Scientist: The target is a STAS protein, named for sulfate transporters and antisigma-factor antagonists. Where does our binder, a nanobody, sit on it?

Colleague: On a mostly helical surface. The structures and binding effects we discuss are all computed, not measured in a laboratory.

Scientist: Here is the target: MERVPVLKIGDTLLVSIQIDMEDQVALQLQEDLAEKIVATGCHGVIIDISALDIVDSFVGRTLATIASVSKVLDADTVVVGMRPAVAITLVELGLSLPGIRTALNVELGMELLARARVDDDPESDEEQAGTDPESAVSHP

And the starting nanobody: EVQLVESGGGLVQPGRSLTLSCAASGFTFSDSVMGWYRQAPGKQRELVAAIFNEETSYADSVKGRFTISRDNAKNSIYLQMNSLRPEDTALYYCAAALIYEAPLYWGQGTQVTVSS

Folding the sequences together gives this model.
């Protein structure tokens, strides 16, 4: 079974989603990424989707799952390379998993992650944990 | 229905030990990334320790003092907290994310207070 490479660049992991990614390959990616975040302690994940013209519910769930795993591990997820048609679909899926950030490309995604890591930014008083209603995920 | 229930918190003197437990239900436990977070009054919530499969990680402030472990047969994770300091006083939360499903889950928290 082929595997999606998980590249480490500084404190960030980079993966690329291909249009022909099979279900088993995506499930293996989710496992490999979770293991690598724990093992390396990286605080950022960039998911490049520039190869996608269309996203289906499976790819959307894959992205949402990666973001949830990253969040538990105190890592931020940025999706880059989003085409307009894909953005519409991801907005719908993003409503069930707030906290996915976007950037135009990898370079800007890296800058976004670096800015988020400048100390424990106390400016964010917003708390998304605890009794967060997002655990229900049924709100449109 | 996913539930995470923390226990084992309490009041202890500095230098003593506590073991926290988090019992999980409603999901395939072996498919989860789990961690312990803590939040002291007036502070942001911080990740203390995380575990997935055989990999573990720790915040710098607790390395060498705290140990996370997992028991799949009991659907539980544990946090062994040794050499406790007043700075460890916080509400401790269990958190879980499933590697094949999207939702992120949190427990209600268990209070740990370290004082003379």
């Amino acid at each position: 079974m082929e595997r999606v490479p998980v590249l480490k660049i500084g404190d960030t992991l980079l993966v690329s989603i291909q249009i022909d990614m099979e279900d088993q390959v995506a499930l293996q990616l989710q496992e490999d990424l979770a293991e690598k975040i724990v093992a390396t302690g990286c605080h950022g994940v960039i998911i490049d989707i520039s190869a996608l013209d269309i996203v289906d519910s499976f790819v959307g769930r894959t992205l949402a799952t990666i973001a949830s795993v990253s969040k538990v591990l105190d890592a931020d997820t940025v999706v880059v390379g989003m085409r307009p048609a894909v953005a519409i679909t991801l907005v719908e899926l993003g409503l069930s998993l707030p906290g996915i950030r976007t950037a135009l490309n990898v370079e800007l995604g890296m800058e976004l992650l670096a800015r988020a890591r400048v100390d424990d930014d106390p400016e964010s008083d917003e708390e998304q944990a605890g009794t967060d209603p997002e655990s229900a995920v049924s709100h449109p | 229905e996913v539930q995470l229930v923390e226990s084992g918190g309490g009041l202890v003197q500095p230098g003593r030990s506590l073991t926290l437990s988090c019992a999980a239900s409603g999901f395939t436990f072996s498919d989860s990334v789990m961690g312990w977070y803590r939040q002291a009054p007036g502070k942001q919530r911080e990740l203390v320790a995380a575990i997935f499969n055989e990999e573990t990680s720790y915040a710098d402030s607790v390395k060498g003092r705290f140990t996370i472990s997992r028991d799949n047969a009991k659907n539980s994770i544990y946090l062994q907290m040794n050499s406790l300091r007043p700075e460890d006083t916080a509400l401790y939360y269990c958190a879980a994310a499933l590697i094949y499903e999207a939702p992120l889950y949190w427990g209600q928290g268990t209070q740990v207070t370290v004082s003379s």

Numbering runs sequentially along each chain, without an antibody scheme. Each step edits the best design so far, beginning with A102R in the binder's CDR3 loop. The alanine touches target A64, and its backbone hydrogen-bonds to T65 and S68. Is the variant predicted to bind more strongly or more weakly?

Colleague: Far more weakly, with no reliable bound arrangement. Arginine is probably too long for a position so near the helix.

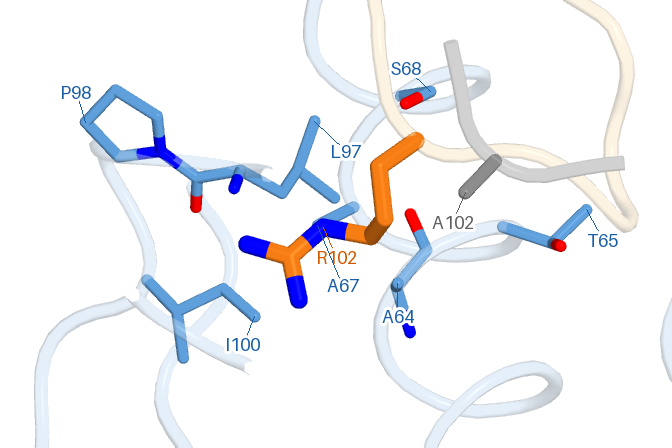
A102R is overlaid on the earlier pose, with the old side chain gray, the new one orange and target residues, including A64, T65 and S68, blue. In every panel, a dashed line is a polar contact in that particular model; the text goes by what most predictions agree on, which may be fewer bonds.

Scientist: In CDR2, E55 rests against target V38 and A39. Could E55V boost binding?

Colleague: Yes, it likely boosts it greatly, so we keep it. Valine holds both contacts and adds target E35. Binder Q44 gains a hydrogen bond to the target's D120 backbone, while binder N53 loses its bond to E35 and V33 loses target V69. A compact nonpolar group probably suits this patch better than a negative charge beside E35.

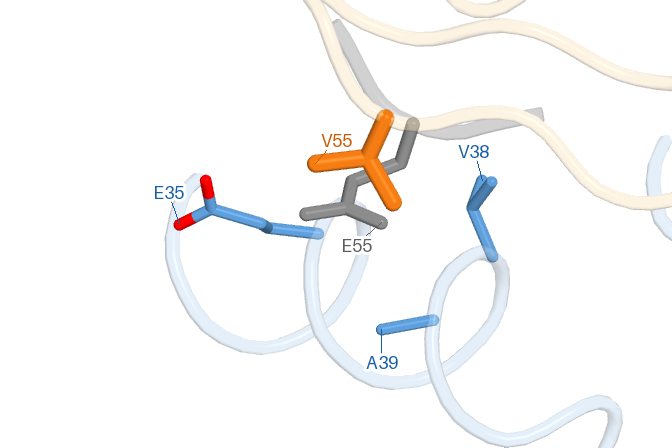
E55V is shown with target E35, V38 and A39.

Scientist: V33, in CDR1, now touches only target L73. Does V33I reduce affinity?

Colleague: Yes, predicted affinity falls sharply. Isoleucine adds target A34, V69 and V72, but binder Y37 and Q44 lose hydrogen bonds to the target backbone at D74 and D120, and V55 loses target E35. The extra bulk may nudge the binder out of place.

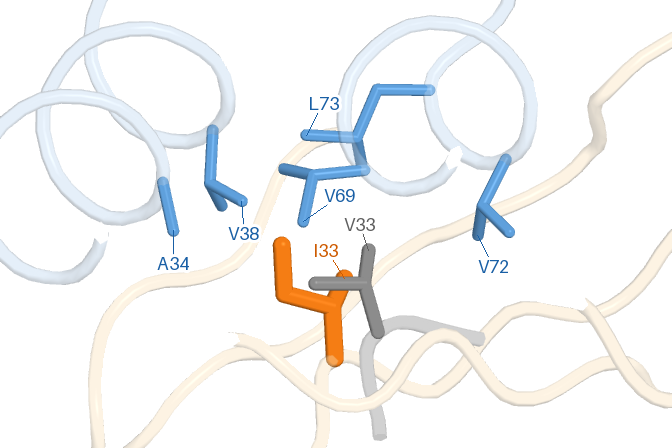
V33I appears among target A34, V69, V72 and L73.

Scientist: CDR3's I99 lies against target E31. Does I99D strengthen or weaken the complex?

Colleague: It greatly weakens the modelled complex, leaving the binder's placement uncertain. Aspartate removes nonpolar surface and probably repels E31.

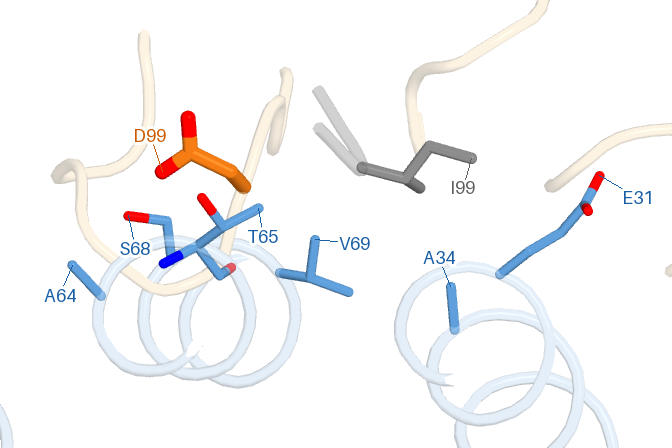
I99D is laid onto the earlier pose near target E31, A34 and T65.

Scientist: Binder V55 contacts target E35, V38 and A39. Gain, loss or no change from V55L?

Colleague: A large predicted loss, with no convincing fit. Leucine is longer and branches farther from the backbone, so shape seems to matter as well as hydrophobicity.

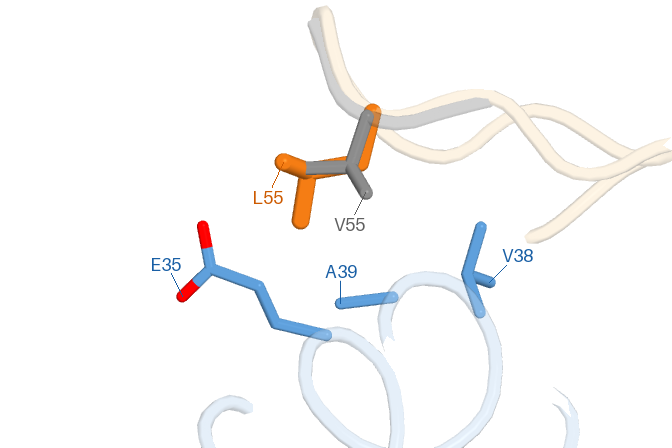
V55L is superposed on the earlier pose beside target E35, V38 and A39.

Scientist: F52 in CDR2 covers target E31, A34 and E35. Does F52N disrupt association?

Colleague: Yes, severe disruption is predicted, and no dependable pose emerges. A small polar amide probably cannot replace the ring's broad contact with the helix.

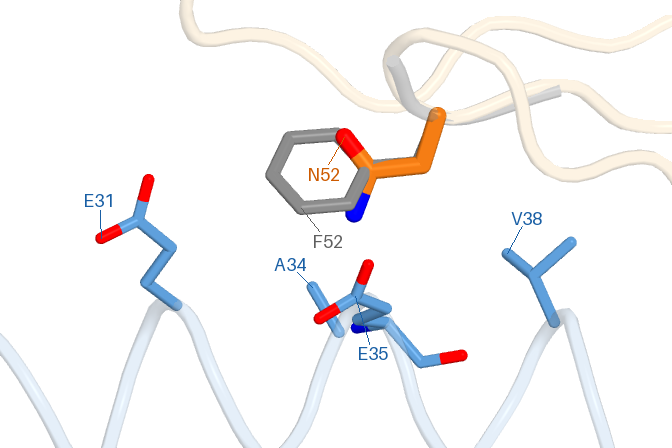
F52N is overlaid on the earlier pose by target E31, A34 and E35.

Scientist: CDR3's A96 only grazes target V72. Is A96Y predicted to strengthen or weaken binding?

Colleague: To weaken it greatly, with no clear docking position. That faint contact explains little, though tyrosine might crowd the base of the binder's own loop.

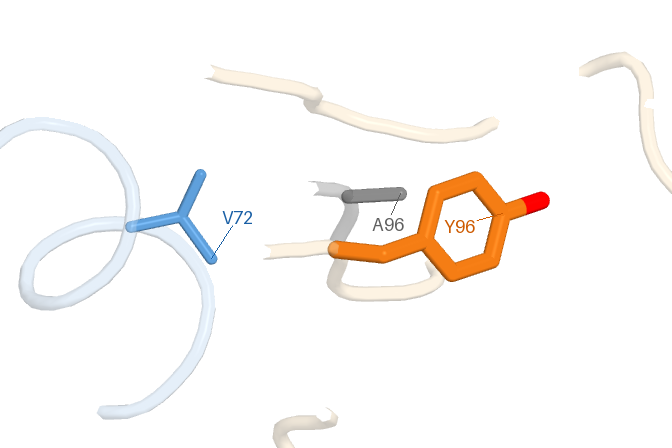
A96Y is shown with target V72.

Scientist: Back to binder I99, against target E31. Could I99L boost binding?

Colleague: Yes, a boost is expected, and the edit carries forward. Leucine touches both Q30 and E31 on the target. Binder Y100 gains hydrogen bonds to those two, and V33 regains target V69, although Q44 loses its bond to target D120. Moving the side chain's branch point may let the loop settle better.

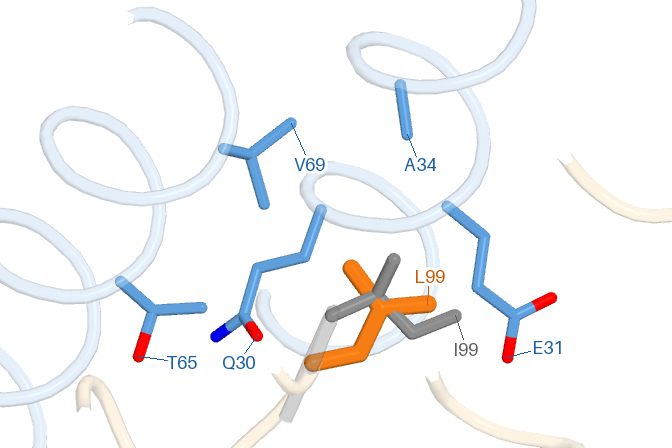
I99L appears with target Q30, E31 and A34.

Scientist: Binder A102 touches target A64 and bonds to S68 through its backbone. Does A102L reduce affinity?

Colleague: Yes, computed affinity drops steeply, and the bound geometry is uncertain. With arginine and leucine both faring badly, limited room is the likely cause.

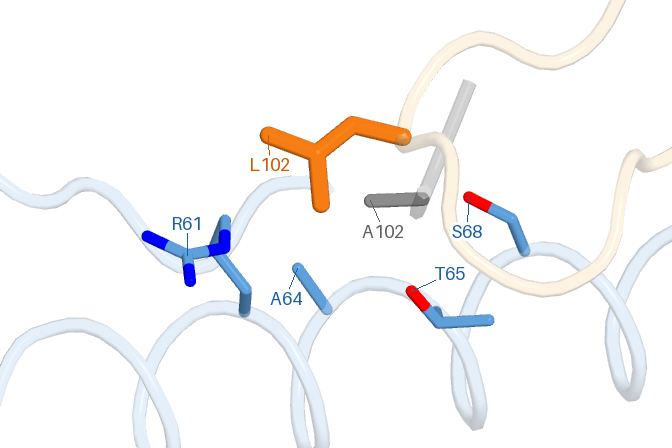
A102L is shown beside target R61, A64, T65 and S68.

Scientist: V55H replaces the binder valine lying on target E35, V38 and A39. Does it strengthen or weaken the complex?

Colleague: It weakens the predicted complex. Histidine keeps E35 and V38 but loses A39. Its polar ring probably fits this patch less snugly.

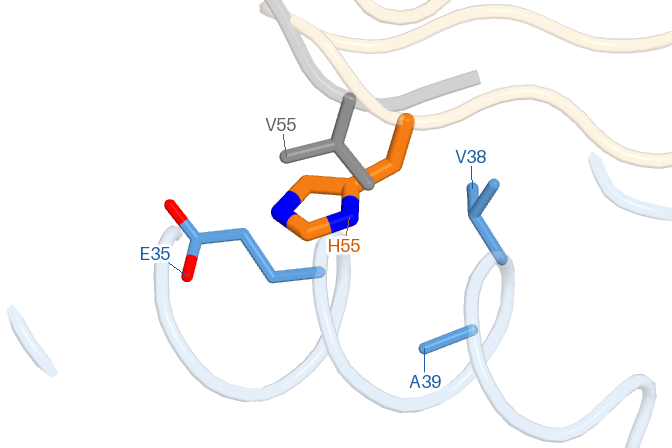
V55H faces target E35, V38 and A39.

Scientist: L98 in CDR3 just brushes target T65. Gain, loss or no change from L98T?

Colleague: A large predicted loss. Threonine brushes T65 too, so the contacts don't explain it. Leucine may help support the loop's shape.

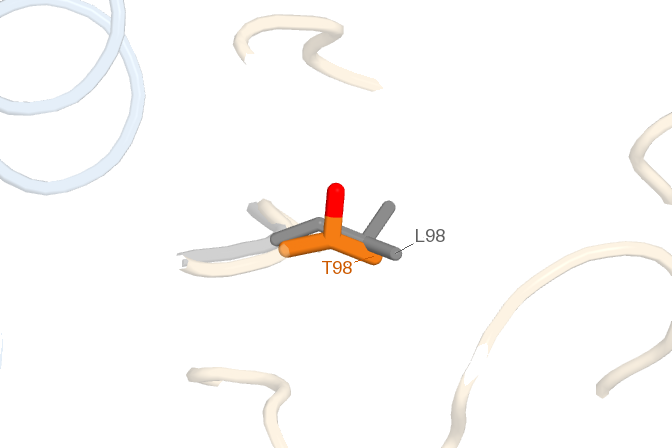
L98T is shown with no target residue near enough to draw.

Scientist: Binder V33 sits against target V69 and L73. Does V33Y disrupt association?

Colleague: Yes, badly in the prediction, which yields no trustworthy placement. As with isoleucine, the likely trouble is too much bulk for a valine-sized space.

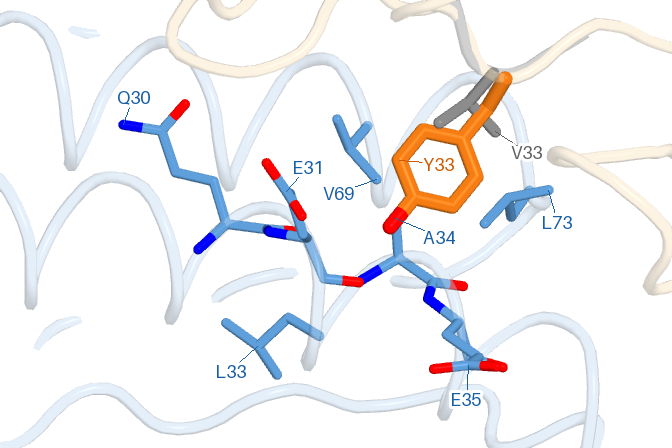
V33Y is laid onto the earlier pose among target A34, V69 and L73.

Scientist: V55W puts a larger ring where the binder's valine meets target E35, V38 and A39. Is binding predicted to strengthen or weaken?

Colleague: To weaken greatly. Tryptophan touches the same three residues, so the contacts alone give no reason. Its size may hinder close seating of the binder.

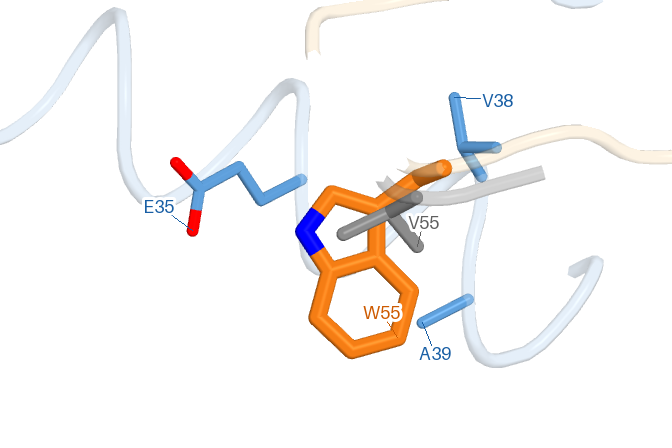
V55W appears against target E35, V38 and A39.

Scientist: CDR3's L104 leans on target K71 and V72. Could L104E boost binding?

Colleague: Yes, predicted binding improves, and this becomes the best design so far. Glutamate keeps both contacts and forms a salt bridge with K71. It also meets target S68, hydrogen-bonding through side chain and backbone, while binder W106 gains contact with K71. Its carbon stem seems to preserve packing while its charged tip finds polar partners.

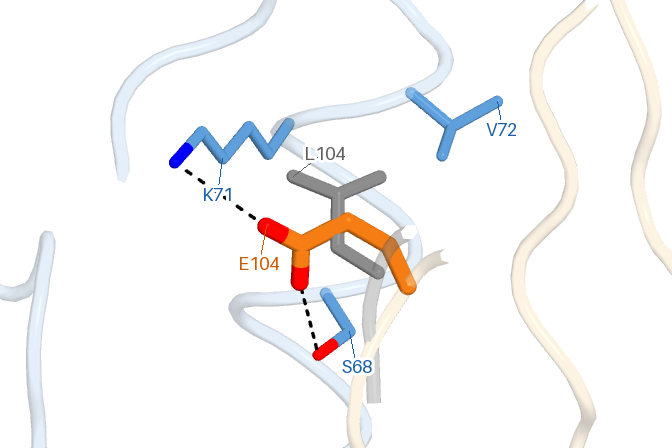
L104E is shown with target S68, K71 and V72.

Scientist: Binder A97, in CDR3, nestles against target S68, V69 and V72. Does A97L strengthen or weaken the complex?

Colleague: The modelled complex is far weaker and has no well-defined arrangement. Alanine's methyl group probably fills the available space already.

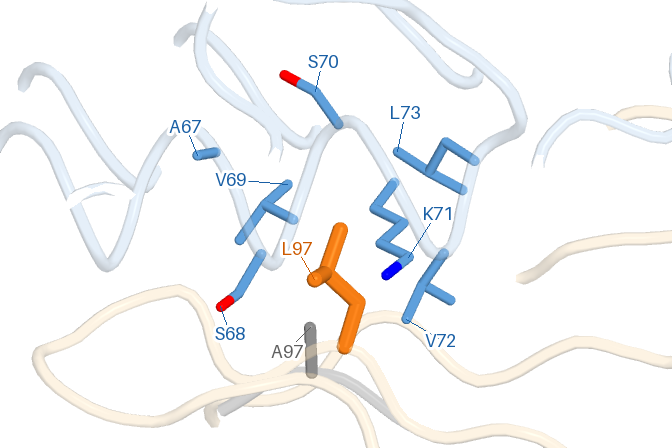
A97L is superposed on the earlier pose near target S68, V69 and V72.

Scientist: CDR3's Y100 touches target L27 and E31, hydrogen-bonds to E31, and bonds to Q30 through its backbone. Gain, loss or no change from Y100F?

Colleague: Essentially no predicted change, so tyrosine stays. Phenylalanine keeps L27 and the backbone bond, and lies against Q30 while giving up E31. The hydroxyl therefore seems dispensable.

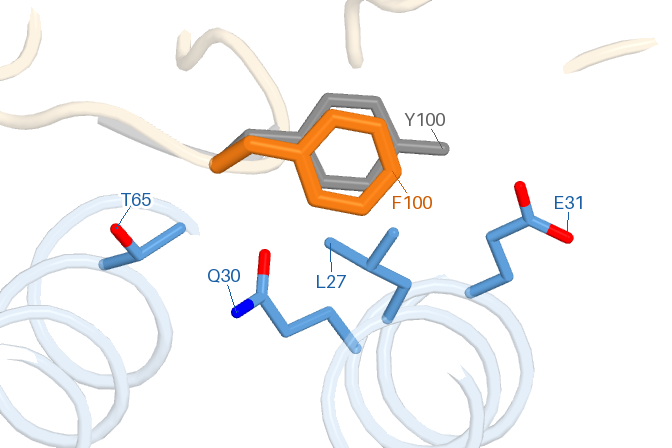
Y100F appears beside target L27, Q30 and E31.

Scientist: Binder L99 contacts target Q30 and E31. Does L99N disrupt association?

Colleague: Yes, it is expected to disrupt it severely, and no credible pose remains. Asparagine is neutral, so charge was probably not aspartate's only problem. This position appears to need nonpolar packing.

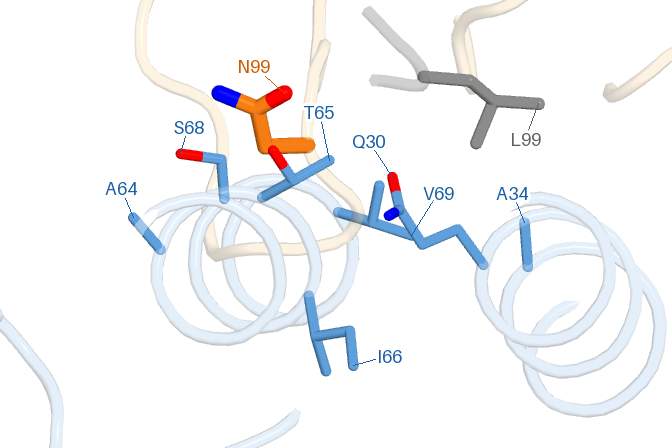
L99N is overlaid on the earlier pose near target Q30, A34 and T65.

Scientist: A97D changes the binder alanine facing target S68, V69 and V72. Is it predicted to strengthen or weaken binding?

Colleague: To weaken it greatly, without a reliable fit. Aspartate would probably crowd the site and bury a charge against two valines.

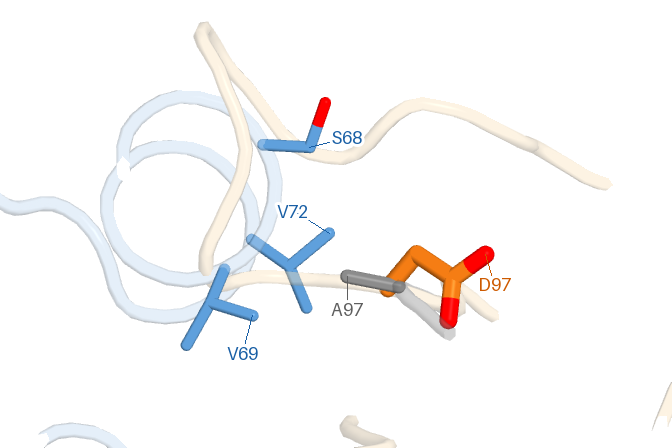
A97D is laid onto the earlier pose against target S68, V69 and V72.

Scientist: Which design ranks highest across these steps?

Colleague: E55V/I99L/L104E, which has a confidently modelled interface and is predicted to bind far better than the start. Its sequence is: EVQLVESGGGLVQPGRSLTLSCAASGFTFSDSVMGWYRQAPGKQRELVAAIFNEVTSYADSVKGRFTISRDNAKNSIYLQMNSLRPEDTALYYCAAALLYEAPEYWGQGTQVTVSS

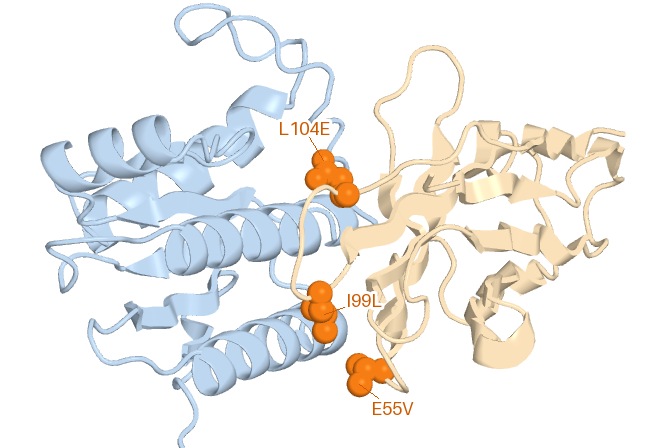
The final complex shows the target in pale blue, the binder in pale orange and the E55V/I99L/L104E side chains as orange spheres.

Scientist: So what does this target want from a binder?

Colleague: The predictions favor closely fitted nonpolar side chains against its helices. On the binder, that means alanine at 97 and 102, valine at 33 and 55, phenylalanine at 52 and leucine at 99. Tyrosine or phenylalanine serves at 100, and glutamate suits 104, beside target K71 and S68. The framework makes contacts too, with Y37 bonding to the target backbone and L47 touching target L73 and D74, though no edit tests either.

They disfavor extra bulk at binder positions 33, 55, 96, 97 and 102, and small polar replacements at 52, 98 and 99. They also argue against acidic side chains at 55, 97 and 99, where the charge would face acidic or nonpolar target residues.